The starting design was a 90-residue minibinder that sat against a loop-rich patch of SnodProt1, a fungal protein. No experiments were involved, so all structures and binding outcomes here are computational predictions.

Target sequence: MQLTNLFYFAAALTSVSAATVSYDPGYGESGRALTAVACSDGKNGLITKYKWKTQGQIPKFPYIGGAQAVAGWNSPNCGTCWKLTYKGKSINVLAIDHTAAGFNISPAAMNALTNNQAVKLGRVDATATQVAISNCGLK

Starting binder sequence: DELERLVEEFLRIVRSAPEEELIELLNAIFYRRFTRRMVRRMRRRAERIARELREARGWRARISVRDGLFRVTIYDPDGEPVVRVVRAIQ

Predicted starting complex, target first:
Amino acid sequence: MQLTNLFYFAAALTSVSAATVSYDPGYGESGRALTAVACSDGKNGLITKYKWKTQGQIPKFPYIGGAQAVAGWNSPNCGTCWKLTYKGKSINVLAIDHTAAGFNISPAAMNALTNNQAVKLGRVDATATQVAISNCGLK
Amino acid sequence: DELERLVEEFLRIVRSAPEEELIELLNAIFYRRFTRRMVRRMRRRAERIARELREARGWRARISVRDGLFRVTIYDPDGEPVVRVVRAIQ
């Protein structure tokens, strides 16, 4: 009897989560100070890591928003990149802030996700997958 | 309501909980949508929480309601920030 039957390590599972996605005009304001969002200063903050002062300095602005994964200030999930998919259309957004459920993104990002239906839909159910930060234009 | 439940839980555990659990609960209490109708009550709640934190753990807080923003910063006994909340009052 061969006793070399190893535990198969599950291949890195791409975790796809159901998530609500809404929008907030505040994430479309290029001049809004990053001190107004959870991922501000502190060890994990975006001001600290990248020396940005405003949302408009983020490389892929306005593809930004609040994420449920960001529990609060200085969250280890600050600056994570998320691929959101709705009806076969995908966008990447940078998590810069907290939101209670799913994602809360800029109007432009919501329109890109929904084929210009952000205002009509208000909120959609999408899938979300964390992806490498290079997809959000970060190093 | 959920906010009252969270505050009651905070009061039960403030003396004994690990720092990380306390921070998680404080974030859950303060990282929420703030309406103009609720802001005075939230400020009073923040002041009560600040007193309990100082008494139980030696943590300190700064609370500000100014320029349409609700701000809370909480510091550990060494003066290091452990919670920082800025939310627009809607």

The binder met the target mainly through its loops and third strand. Its loop residue Y31 lay against target A38, G72 and H98 and hydrogen-bonded to the backbone of target W73, while P81, in another loop, also rested on that tryptophan. Along the binder's third strand, R84 formed a salt bridge with target D41 and leaned on target W73, V86 touched target A36, and R87 paired with target D97. In what follows, residues belong to the binder unless marked as the target's.

The first mutant, V82F+R84N, changed the third strand, where V82 grazed target W73 and R84 engaged target D41 and W73. The model indicated a much weaker interface and could not place the binder reliably. Asparagine is short and neutral, so losing the salt bridge was a plausible cause, although the bulky phenylalanine may have contributed.

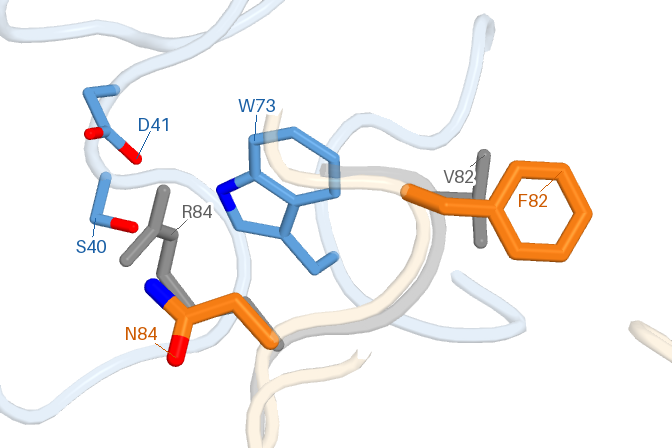
V82F+R84N overlaid on the earlier pose near target S40, D41 and W73, with old side chains in gray, new ones in orange and target residues in blue. Here and below, any dashes link polar atoms that lie close in one sampled model; the text counts only contacts that most of the models share.

V86L lengthened the strand residue that rested on target A36. The mutant was predicted to bind far less readily, and no dependable pose emerged. Both side chains are hydrophobic, but valine branches close to the backbone and suits strands, whereas leucine reaches farther and may not have fitted against the target's helix.

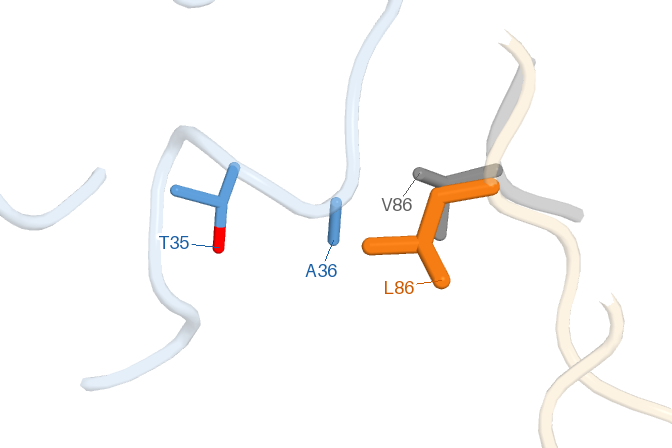
V86L beside target T35 and A36.

N27E altered a second-helix residue that lightly brushed target A71, G72 and W73. Swapping in glutamate was expected to leave a much weaker binder, and its placement became uncertain. There may have been little room beside this target loop for a longer side chain, particularly one with an unpaired charge.

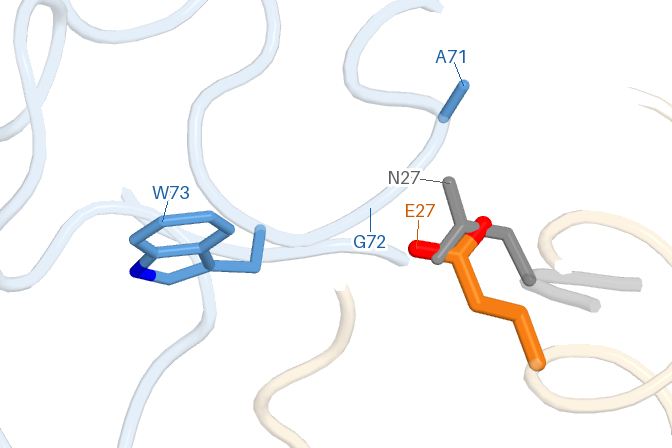
N27E beside target A71, G72 and W73.

I13R put a charged residue into the first helix, where isoleucine had made no lasting contact with the target. The prediction classed it as affinity-enhancing, and it became the working design. The arginine made no lasting contact either, although N27 now settled against target A71. Any benefit was presumably indirect, and the contacts did not reveal its origin.

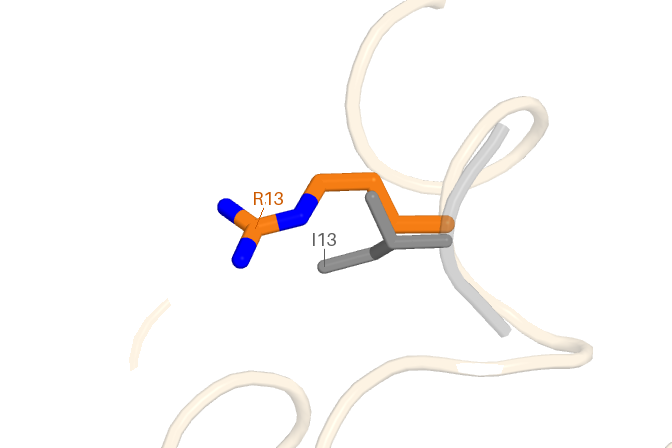
I13R, with no target residue near enough to be drawn.

Y31S+P81T changed two loop residues: the tyrosine that engaged target A38, G72, H98 and the W73 backbone, and the proline resting on target W73. The modelled complex showed severely impaired binding, with no trustworthy arrangement of the partners. Small polar side chains probably could not replace the packing of these rings, but the two effects could not be separated.

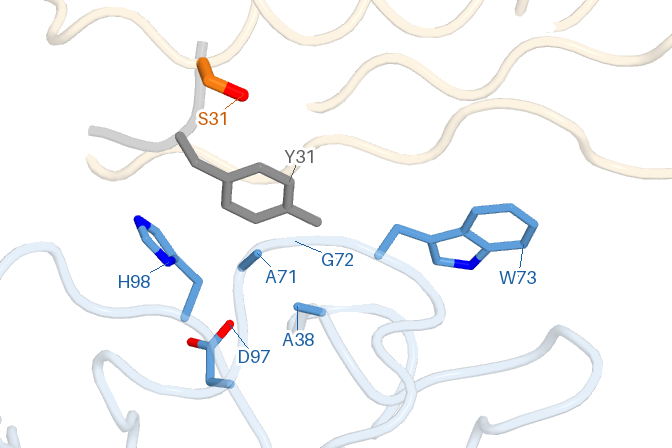
Y31S among target A38, A71, G72, W73, D97 and H98.

N27L made the residue against target A71 hydrophobic. Following this substitution, predicted binding was greatly reduced. Leucine touched target A71, G72 and S75, and the binder shifted, bringing E19 into a salt bridge with target K43 and both E20 and I23 onto target P76. Meanwhile Y31 lost target A38 and its hydrogen bond to target W73, and V86 left target A36. The new contacts were apparently worth less than those they displaced.

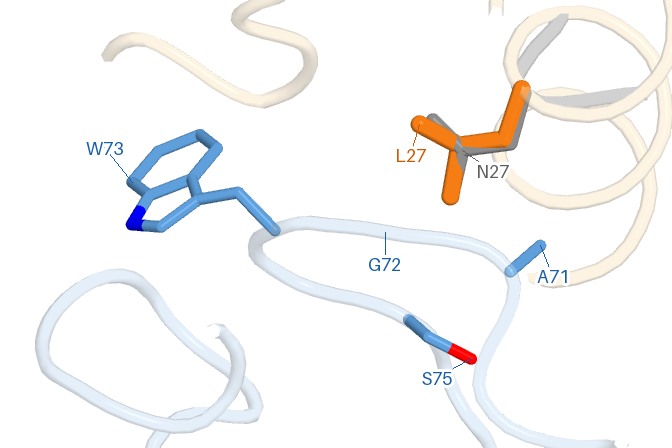
N27L near target A71, G72, W73 and S75, with the earlier binder overlaid on the mutant's pose.

R45Y replaced a third-helix arginine that had no stable partner on the target. According to the model, the interface remained about as strong as before. Tyrosine found no partner either, consistent with a position outside the binding surface, and the substitution was not kept.

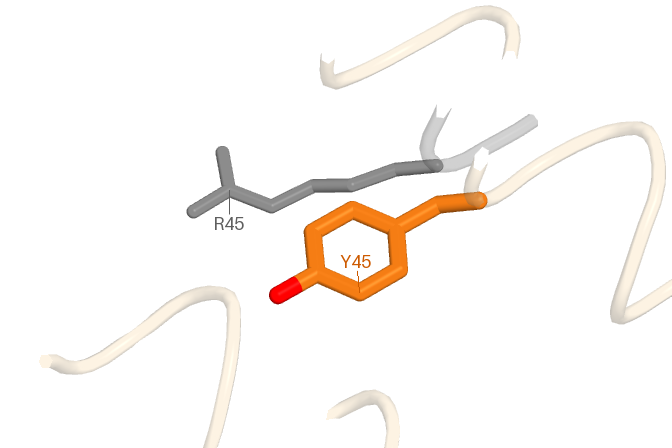
R45Y, with no target residue close enough to appear.

N27D+R87E introduced acids at the position touching target A71 and at the arginine paired with target D97. This mutant was computed to bind much less readily. D27 only skimmed target A71 and G72, E87 held no steady contact, and Y31 lost target A38. Charge repulsion from target D97 was a likely cause, though this pair alone could not assign the blame.

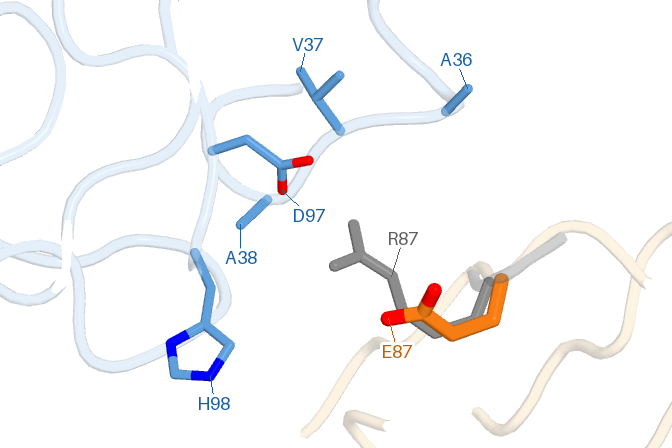
R87E from the double mutant, with target A36, V37, A38, D97 and H98.

R87E was then made alone, reversing the charge opposite target D97 while retaining N27. Swapping in this glutamate gave a far weaker predicted binder. The salt bridge vanished, the pose moved, and Y31 and V86 lost their packing on target A38 and A36, respectively. The reversal was therefore sufficient for a large loss, probably because the ion pair also helped to position the rest of the interface.

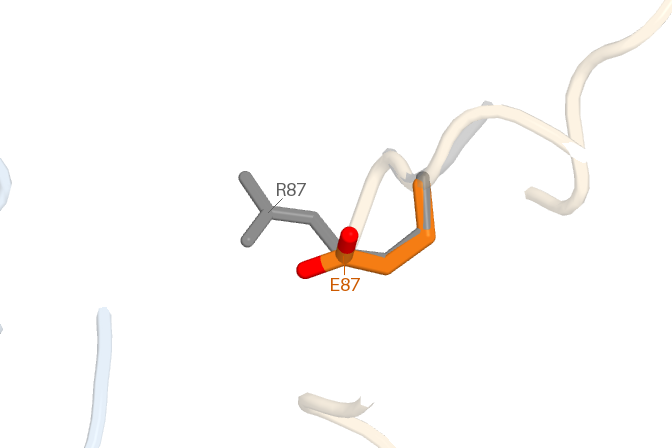
R87E with the earlier binder overlaid on the mutant's pose and no target residue near enough to be drawn.

Y31H offered a different aromatic ring where tyrosine lay on target A38, G72 and H98 and bonded to the backbone of target W73. It was predicted to be strongly affinity-lowering, and the binder could not be placed with confidence. Aromatic character alone seemed insufficient: histidine is smaller and more polar, and may have lacked the reach to pack and hydrogen-bond at once.

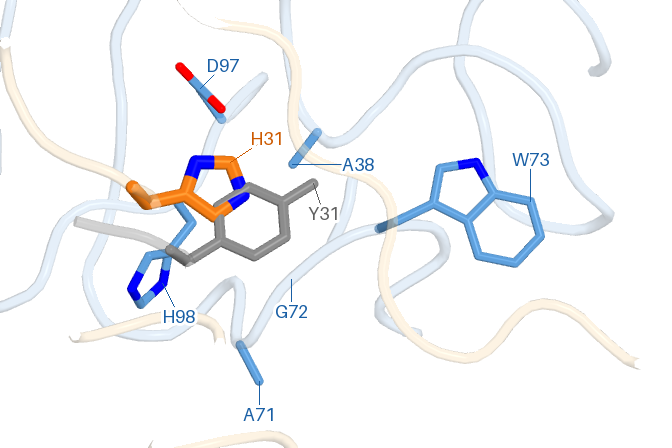
Y31H among target A38, A71, G72, W73, D97 and H98.

I23V+L69Y changed residues in the second helix and second strand, neither of which had touched the target consistently. The computed complex showed improved binding, and both substitutions joined I13R in the working design. Y69 now reached target A36, V23 still made no steady contact, and N27 lost its packing on target A71. The longer aromatic side chain plausibly extended the interface, although its contribution was not isolated from that of I23V.

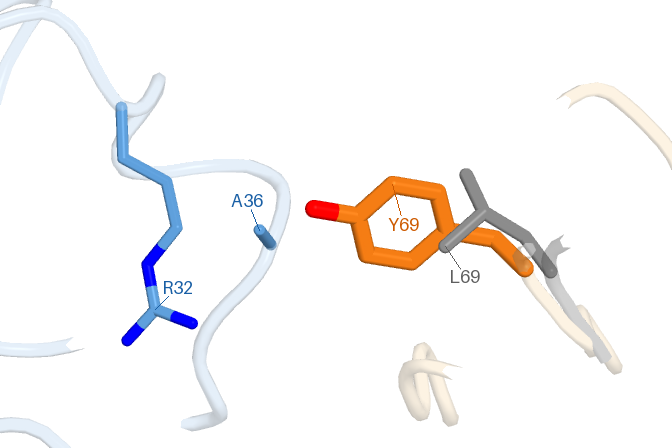
L69Y beside target R32 and A36.

R84H replaced the arginine that bridged to target D41 and leaned on target W73. After this change, modelled binding was sharply reduced. Histidine still lay against the tryptophan but, being shorter and mostly uncharged, formed no salt bridge. This suggested that packing alone did not satisfy the position.

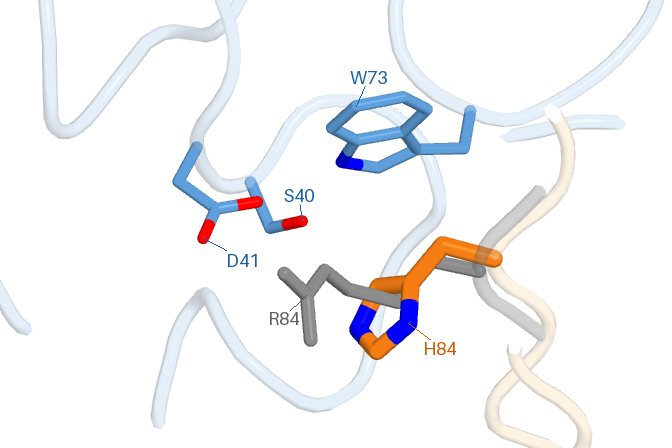
R84H beside target S40, D41 and W73.

R84I put a branched hydrocarbon in place of the same partner of target D41 and W73. The model pointed to a greatly weakened interface and gave no reliable pose. Isoleucine suits a strand, but it cannot pair with an aspartate, which again implicated arginine's long reach and positive charge.

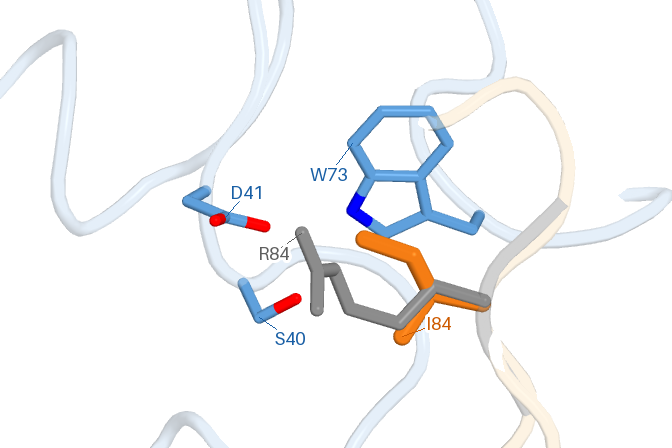
R84I overlaid on the earlier pose, with target S40, D41 and W73.

Y31T kept a hydroxyl but removed the ring at the position contacting target A38, G72, W73 and H98. The mutant was expected to bind far less readily. Threonine retained only the contact with target H98, and Y69 came away from target A36. A hydroxyl so close to the binder's backbone presumably could not stand in for one held at the end of a ring.

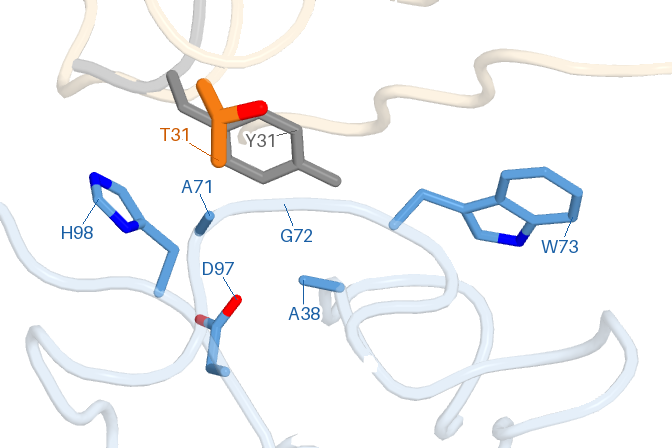
Y31T among target A38, A71, G72, W73, D97 and H98.

V39I+R87E combined a conservative change at a third-helix position lacking steady target contact with the charge reversal opposite target D97. Swapping in the pair left a weaker binder in the prediction. Neither new residue engaged the target, and Y31 again lost target A38. The missing salt bridge was the likely cause. The drop was milder than in the earlier R87E mutants, but the working design had also changed, so V39I could not be credited.

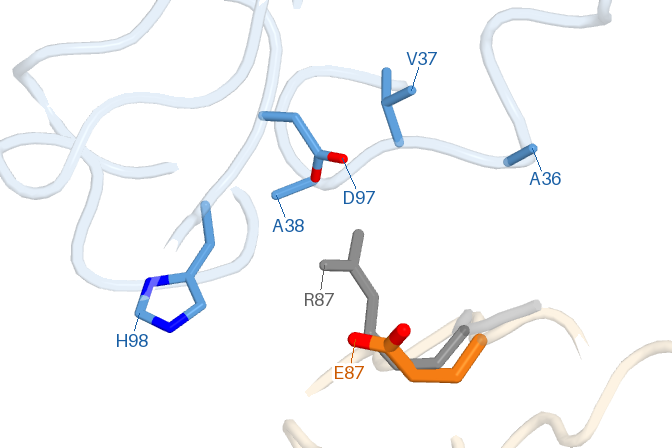
R87E with target A36, V37, A38, D97 and H98.

V83Y enlarged a third-strand residue that only grazed target W73. It was computed to be affinity-enhancing and was carried into the working design. Y83 itself still scarcely met the tryptophan, but other contacts rearranged: Y31 now packed against target W73, P81 ceased to, and R84 added close packing to its salt bridge with target D41. The gain may thus have come from better seating of the existing interface residues.

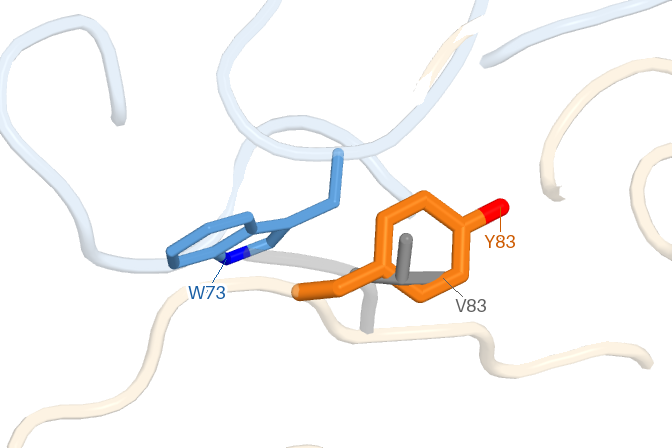
V83Y beside target W73.

Y31R+E55A replaced a third-helix glutamate that had no steady target contact, along with the loop tyrosine. By now that tyrosine lay against target A38, G72, W73 and H98, and hydrogen-bonded both to the backbone of target W73 and, through its own backbone, to target H98. The predicted complex showed badly impaired binding and no well-defined pose. Flexible, charged arginine probably could not reproduce the ring's fit, though an effect of E55A was not excluded.

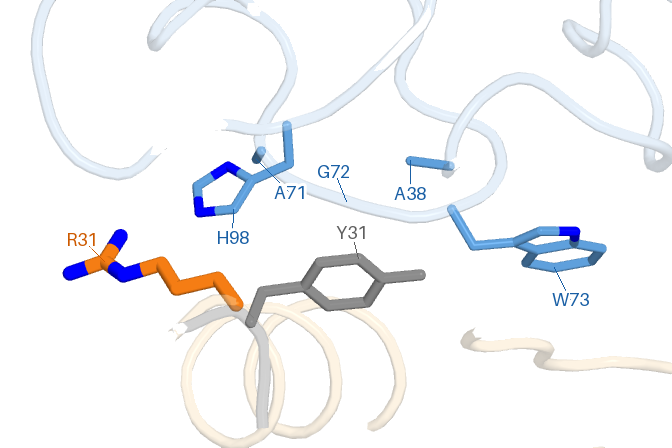
Y31R among target A38, A71, G72, W73 and H98.

The best design overall was I13R+I23V+L69Y+V83Y, which was predicted to bind far better than the starting design.

Final binder sequence: DELERLVEEFLRRVRSAPEEELVELLNAIFYRRFTRRMVRRMRRRAERIARELREARGWRARISVRDGYFRVTIYDPDGEPVYRVVRAIQ

Its interface was modelled with confidence. Y31 and R84 kept the contacts just described, Y69 and V86 shared target A36, and V86 also reached target V37. R87 paired with target D97 and hydrogen-bonded to the backbone of target H98. In this final model N27 rested on target A71, and Q90 hydrogen-bonded to target D24.

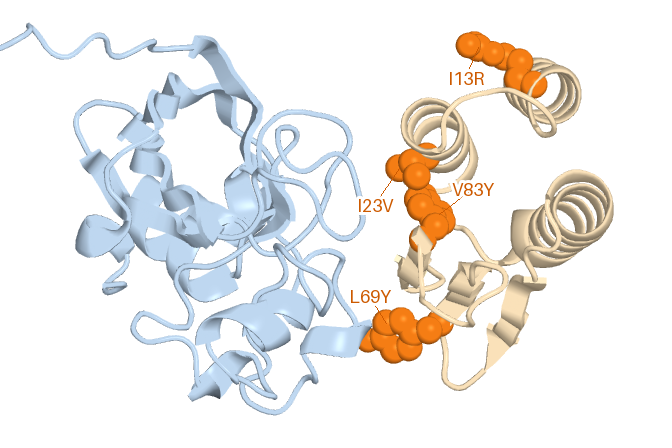
The whole final complex, with the target in pale blue, the binder in pale orange and side chains that differ from the start as orange spheres.

For this target, the predictions favored a binder built around Y31, R84 and R87. Position 31 called for tyrosine, able to pack among target A38, G72, W73 and H98 while hydrogen-bonding to the target backbone. Positions 84 and 87 called for long, positive side chains facing target D41 and D97. Around these, the models preferred a compact valine at 86 and a small, neutral asparagine at 27. Gains came from outside that core, with arginine at 13, tyrosine at 83, and tyrosine at 69 together with valine at 23. The predictions argued against replacing Y31, removing or reversing either interface arginine's charge, lengthening V86 to leucine, or putting glutamate or leucine at 27, even when a change brought new contacts.